User: How does a nanobody grip a surface where greasy side chains sit among acidic ones? The target is a bacterial mRNA interferase toxin of the RelE/StbE family, from a type II toxin-antitoxin system.

Target: MKTRVSIAKKAEKSLNKIPKHILIQFDLWVEIIETDGLKSMQKVKGYRDHALKGERKGQRSSSLSKSWRVIYQLNEVTNQLTVEVLEVNHHEYKK

Starting nanobody: QVQLVETGGGLVQPGGSLRLSCTASGFTFNARFMTWYRQAPGKQRELVAVIGLSNSYTNYTDSVRGRFTISRDNTKNMVYLQMNSLKPEDTAVYYCNVLSGNSWGQGTQVTVSS

A model of the two together, with the target as the first chain:
Amino acid sequence: MKTRVSIAKKAEKSLNKIPKHILIQFDLWVEIIETDGLKSMQKVKGYRDHALKGERKGQRSSSLSKSWRVIYQLNEVTNQLTVEVLEVNHHEYKK
Amino acid sequence: QVQLVETGGGLVQPGGSLRLSCTASGFTFNARFMTWYRQAPGKQRELVAVIGLSNSYTNYTDSVRGRFTISRDNTKNMVYLQMNSLKPEDTAVYYCNVLSGNSWGQGTQVTVSS
């Protein structure tokens, strides 16, 4: 199965405004997914990858730092898994 | 596998212009931030410019701001560096890469000399 990352327009706009060190972490997150697969990214403890609930059911979160999150969803068609990045957010969330 | 091919370097006089090109393959080009780096003899490789997923985001090291323009064409998997008002201190081998990249092409030599 091939895994590819796509970036939604809202997420691209956010990426244009975030600190350089977080951009580097985002780019590495993309590389791990495309090179080693989604499951390999999810095994990295620092990413704290998990499914979201409630209104975000069907979406997932990975941490790029203590305060920066990637929100994504999965689309699988035939032999290709697409990791669609929906948002890249900065905040101190309490859920 | 990531492959990066840089072209367009050459010998120019101070004040001249060059346009560098980078052809990229082996990854999803439109999902990656792209960069130009340069390395002068005896110095560490340094970041010159960054471009986001489209031409909407660019950033430059201070010494080239206003003189260099990074751009990309996602339909051709290409990154460009337009270099104007060249100075002798711009002399270096120029490399393109993904922002977090650890694989390097051969680079293209830019020499600015009287």

Expert: It has to cover nonpolar patches while giving nearby carboxylates polar partners. All structures and outcomes here are computed predictions, not measurements, and numbering is sequential along each chain.

The site is mostly helical, with some strand. In the binder's CDR1, T28 hydrogen-bonds to target E34, R32 forms salt bridges with target D27 and E31, and F33 rests on target L15 and L23. In CDR2, L53 lies against target I7 and E12, S54 hydrogen-bonds to E12, and Y57 touches target N16. In CDR3, L99 covers target L23, I24 and D27, while S100 hydrogen-bonds to D27.

User: What happens with T28S and L53Q?

Expert: The pair is predicted to strengthen binding, and this mutant becomes the parent. S28 still hydrogen-bonds to target E34 and reaches the backbone of target V5. Q53 leaves target I7 and E12 for L15 and L23, hydrogen-bonding to the L23 backbone. As the pose shifts, binder N30 replaces S54 as the partner of target E12, and binder A31 meets target I7 and V30, though binder R32 loses target E31. Neither change can take sole credit.

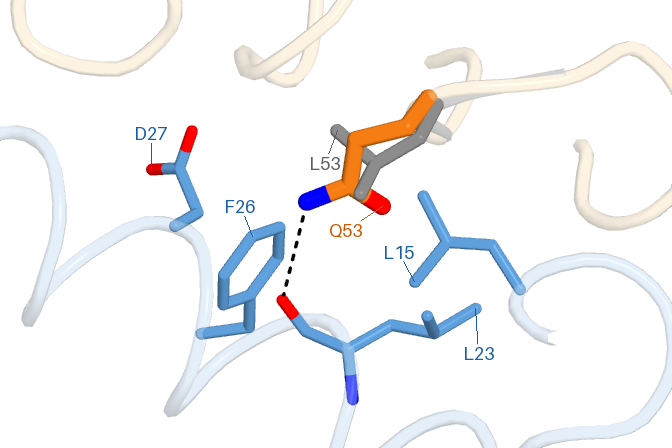
L53Q near target L15, L23, F26 and D27, with the old side chain gray, the new one orange and target residues blue. Here and below, any dashes link polar atoms that lie close in one sampled model; only those that persist from model to model count as bonds in the text.

User: What about S28D with N30I?

Expert: The modelled interaction gets weaker, so the parent stays. In a different pose, D28 gains a salt bridge with target R4 but sits close to the like charge of target E34, formerly a hydrogen-bond partner. I30 cannot keep asparagine's hydrogen bond to target E12. Those costs may outweigh the new ion pair.

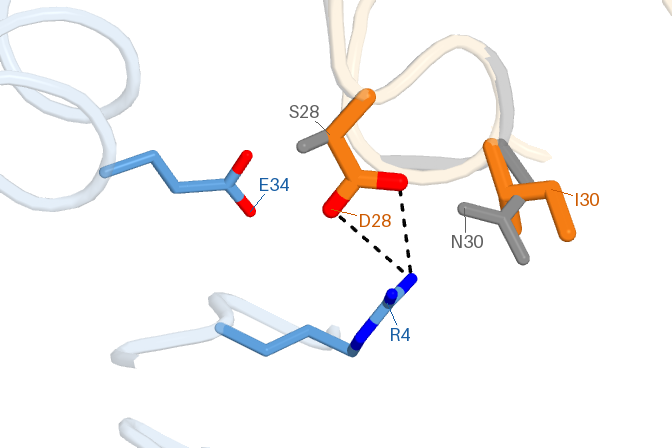
S28D and N30I with target R4 and E34.

User: And S54H plus Y57E in CDR2?

Expert: They are expected to hurt badly. In the parent, S54 hydrogen-bonds to target N16 and Y57 lies against target K20. Glutamate might seem to suit a lysine, but the mutant has no reliable placement. Crowding by histidine or loss of the tyrosine ring could be responsible.

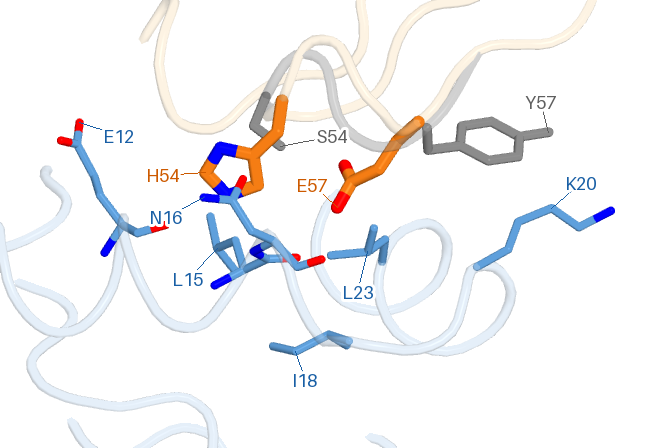
S54H and Y57E near target N16, K20 and L23.

User: How do Q53F and N102I fare?

Expert: The modelled interaction gets stronger, making this the new parent. F53 gives up glutamine's hydrogen bond and spreads over target I7, E12 and L15. In CDR3, I102 rests on target E31, where asparagine had no lasting contact. The pose shifts, restoring the salt bridge from binder R32 to target E31 and the packing of binder L99 on target L23, while binder N30 loses target E12. Added nonpolar coverage is a plausible reason, as even glutamate has a carbon stem to pack against.

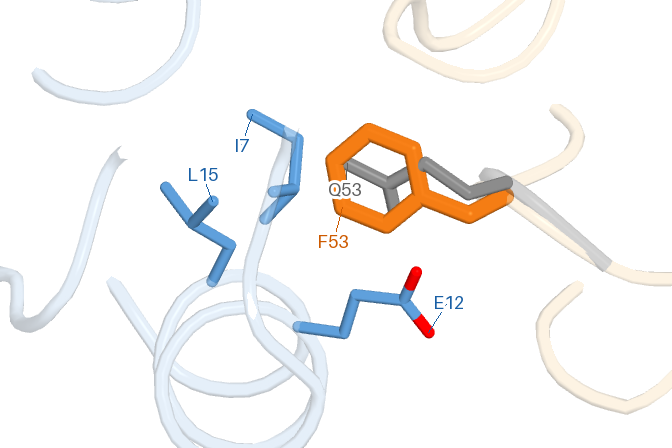
Q53F with target I7, E12 and L15.

User: Suppose we make S28N and Y57L.

Expert: That is predicted to weaken binding sharply. In the parent, S28 hydrogen-bonds to target E34 through side chain and backbone, and Y57 touches target N16. The mutant has no trustworthy pose, so it is unclear whether the longer amide or the missing ring matters more.

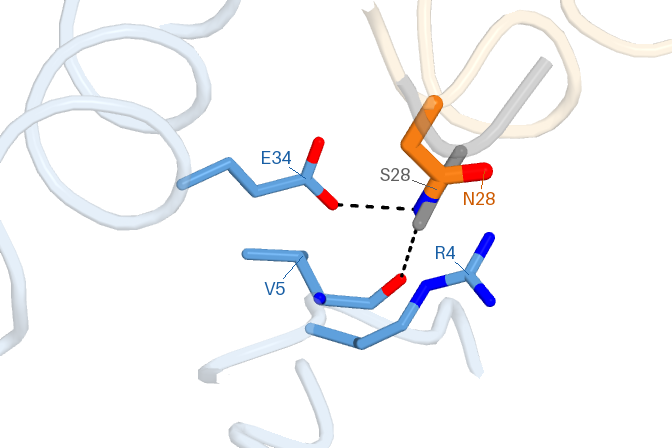
S28N with target R4, V5 and E34.

User: What do L99N and I102K do in CDR3?

Expert: They are predicted to be very harmful. Leucine covers target L23, I24 and D27, whereas N99 touches only target E31. K102 finds no stable partner despite the acidic surroundings, and binder S100 loses its side-chain hydrogen bond to target D27 and its packing on L28. Polar replacements seem to dislodge this loop from its greasy patch.

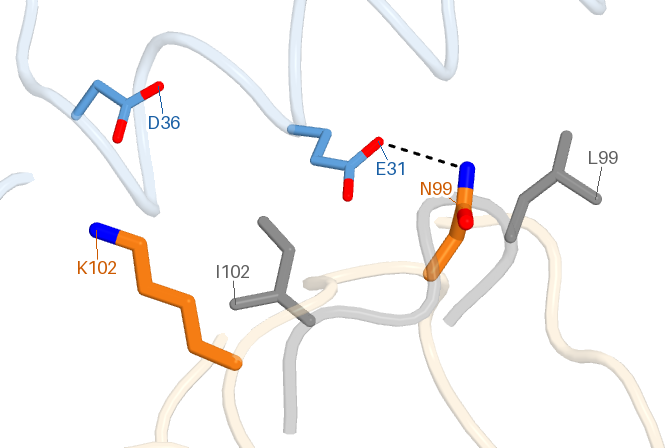
L99N and I102K near target E31 and D36.

User: What about S28T together with Y57T?

Expert: The modelled interaction gets weaker. T28 hydrogen-bonds to target E34 just as serine does, and T57 still touches target N16. The contacts leave the decline unexplained, though threonine offers much less surface than tyrosine.

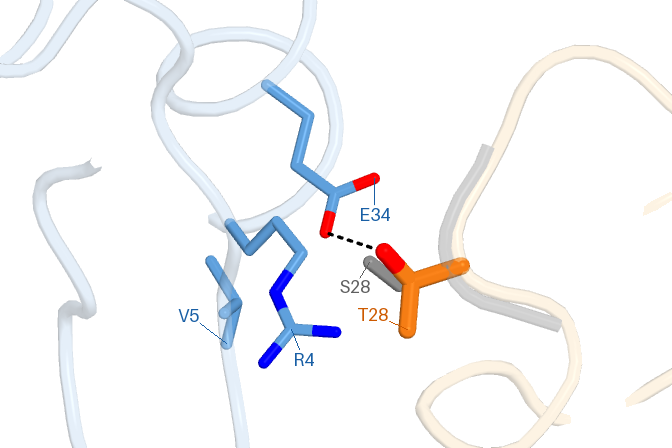
S28T with target R4, V5 and E34.

User: And F53L with S100D?

Expert: This mutant is expected to hurt binding severely. L53 keeps target L15 and gains F26, but leaves I7 and E12. D100 loses serine's hydrogen bonds to target D27 and ends up near the negative charge of target E31. The pose shifts, and binder R32 loses its salt bridge to E31. Repulsion is a likely contributor, though the smaller side chain at 53 may share the blame.

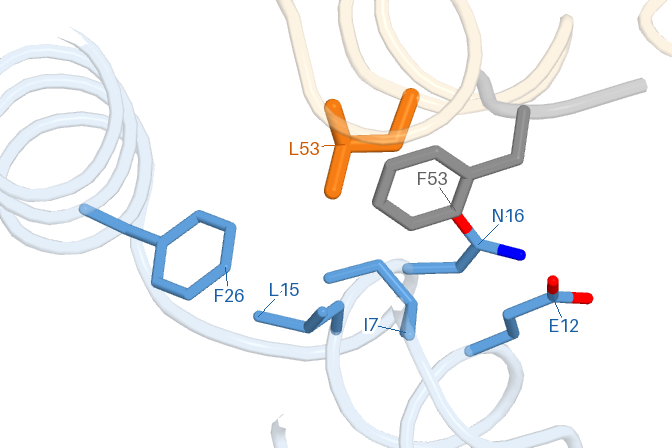
F53L with target I7, E12, L15 and F26.

User: What if S28T is paired with I102V?

Expert: These changes are expected to help, and both carry forward into a new parent. T28 keeps the hydrogen bonds to target E34, and the smaller V102 still rests on target E31, so the contacts do not account for the gain. Since S28T appears here too, Y57T looks like the more probable cause of the earlier decline.

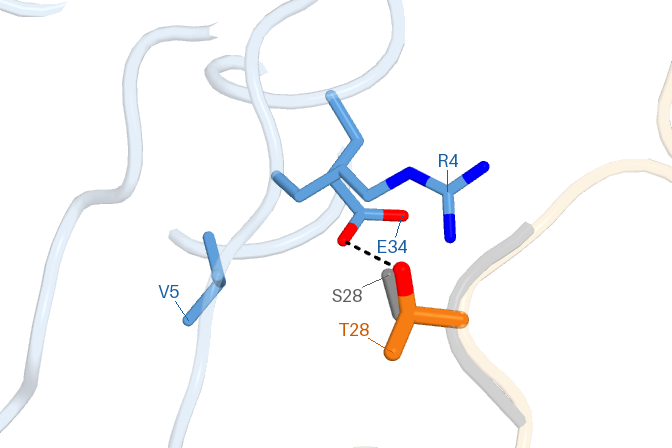
S28T beside target R4, V5 and E34.

User: How about T28D and A31L?

Expert: The modelled interaction gets much weaker, with no dependable pose. Aspartate replaces a hydroxyl that bonds to target E34 with a charge that should repel it. Leucine may also be too large where A31 fits against target I7.

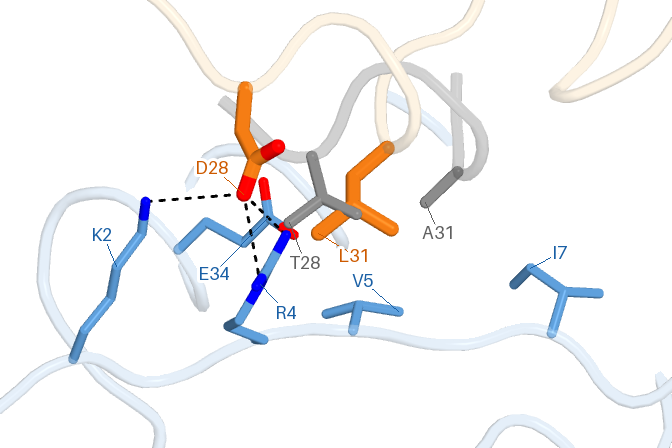
T28D and A31L near target R4, I7 and E34.

User: What comes of V98S and L99I?

Expert: They are predicted to weaken binding greatly. V98 only grazes target D27, while S98 hydrogen-bonds to it. I99 covers target L23, I24 and D27 as leucine does, but loses the backbone hydrogen bond to D27. That exchange hardly explains so large a drop. Perhaps the loop's shape depends on valine at 98 or on the way leucine branches at 99.

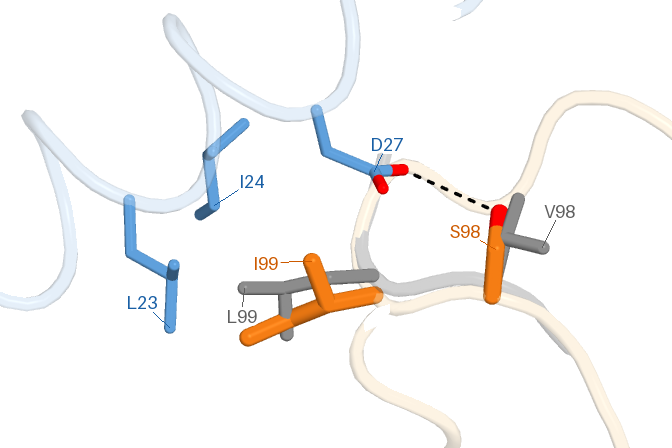
V98S and L99I with target L23, I24 and D27.

User: Next, R32I and V102W?

Expert: Together they are predicted to be highly harmful, and no convincing pose emerges. The parent's R32 pairs with target D27 and E31 and lies along V30. Isoleucine cannot supply that charge, and tryptophan may crowd target E31 where valine fits.

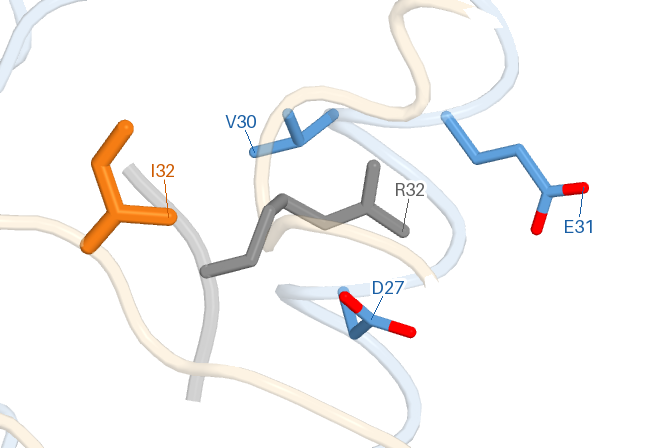
R32I with target D27, V30 and E31.

User: What about T28Y and F33W?

Expert: The modelled interaction becomes far weaker. Y28 lies against target R4 and V5, giving up threonine's hydrogen bonds to target E34. W33 touches target N16 and L23 as phenylalanine does, while binder A31 loses target I7. The extra bulk may keep CDR1 from seating closely.

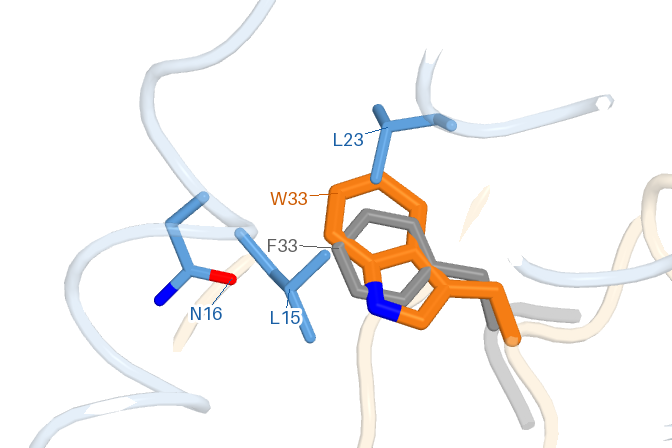
F33W with target L15, N16 and L23.

User: And T28D combined with R32K?

Expert: The combination is expected to hurt a great deal, leaving the pose uncertain. Lysine keeps the positive charge but lacks arginine's broad guanidinium group, which may be needed to span target D27 and E31. However, D28 again replaces the partner of target E34 with an acid, so lysine cannot be judged separately.

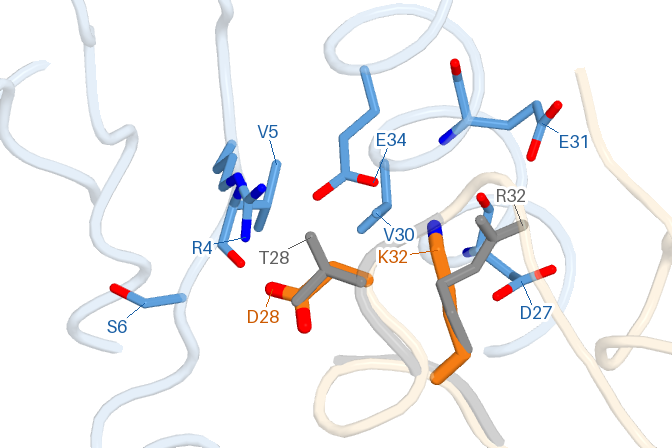
T28D and R32K near target D27, E31 and E34.

User: How does A31W with R32H turn out?

Expert: It is predicted to weaken binding markedly, and the binder has no reliable placement. Tryptophan is much bulkier than the alanine beside target I7. Histidine is shorter than arginine and mostly neutral, so it is probably a poor partner for target D27 and E31.

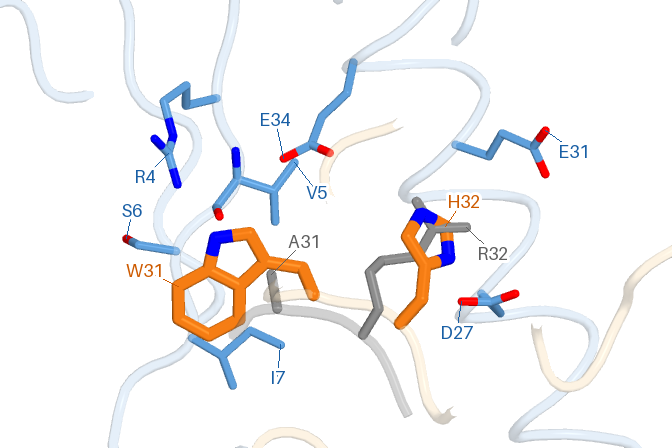
A31W and R32H near target I7, D27 and E31.

User: What about R32L and L99E?

Expert: These are predicted to be strongly harmful, and no credible pose results. L32 removes the positive charge facing target D27 and E31, while E99 puts an acid where leucine covers target L23, I24 and D27. Both plausibly clash with the local chemistry.

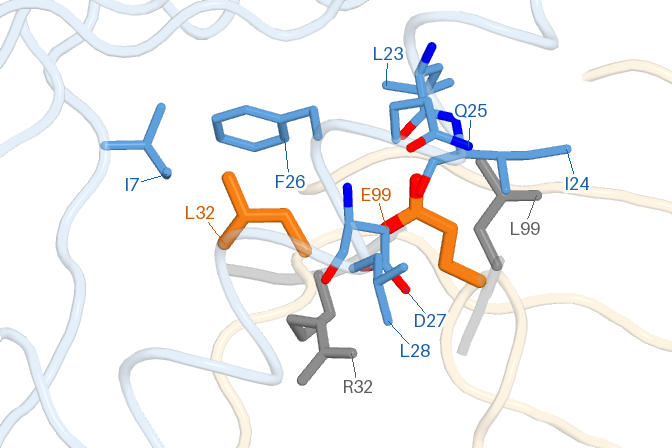
R32L and L99E near target L23, I24 and D27.

User: And F27I with Y57F?

Expert: The modelled interaction gets much weaker. Binder F27 only brushes target E34, and I27 brushes R4 as well. F57 still touches target N16, but binder F53 loses target I7. These small differences explain little, though F27 may support the shape of CDR1, or the tyrosine hydroxyl may matter.

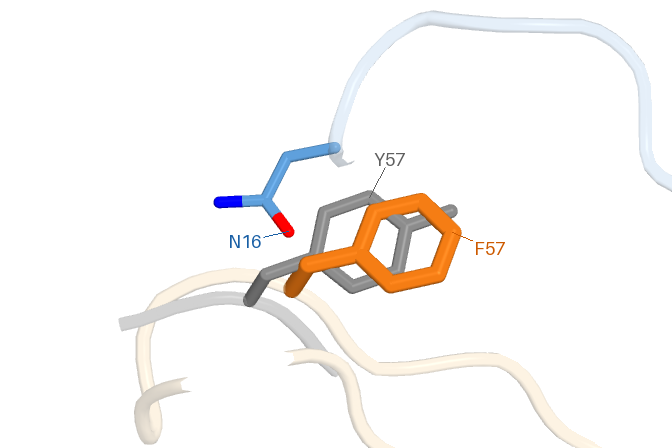
Y57F with target N16.

User: Which design comes out best, and what does this target want?

Expert: The best is the parent formed by S28T and I102V. It has a confident modelled interface and is predicted to bind far more strongly than the start. With position 28 back to threonine, its net changes are L53F and N102V.

Final nanobody: QVQLVETGGGLVQPGGSLRLSCTASGFTFNARFMTWYRQAPGKQRELVAVIGFSNSYTNYTDSVRGRFTISRDNTKNMVYLQMNSLKPEDTAVYYCNVLSGVSWGQGTQVTVSS

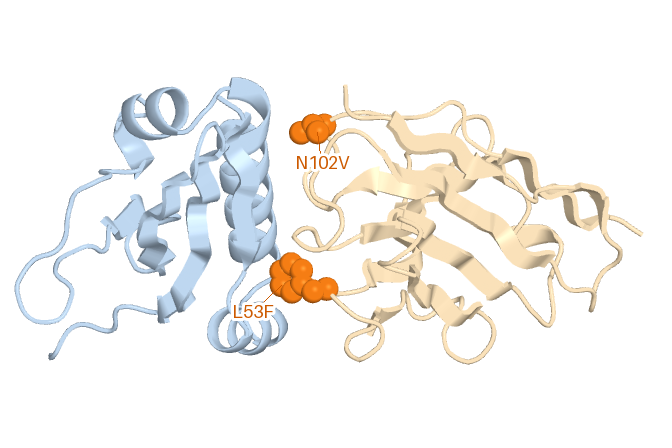
The whole final complex, with the target pale blue, the binder pale orange and side chains that differ from the start as orange spheres.

The predictions favor hydrogen-bond donors and positive charge facing the target's acids: threonine or serine at binder 28 for target E34, arginine at 32 for D27 and E31, and serine at 100 for D27. Around these, they favor fitted packing: alanine at 31 on target I7, phenylalanine at 33 on N16 and L23, phenylalanine at 53 on I7, E12 and L15, leucine at 99 on L23 and I24, and valine at 102 on E31. Tyrosine at 57, beside target N16, is also worth keeping, since every mutant replacing it is predicted to bind more weakly.

Because the changes all come in pairs, each preference is an inference. With that limit, the predictions argue against acids at binder 28, 99 or 100, bulky side chains at 28 or 31, and replacing R32 or L99, even with a close chemical relative.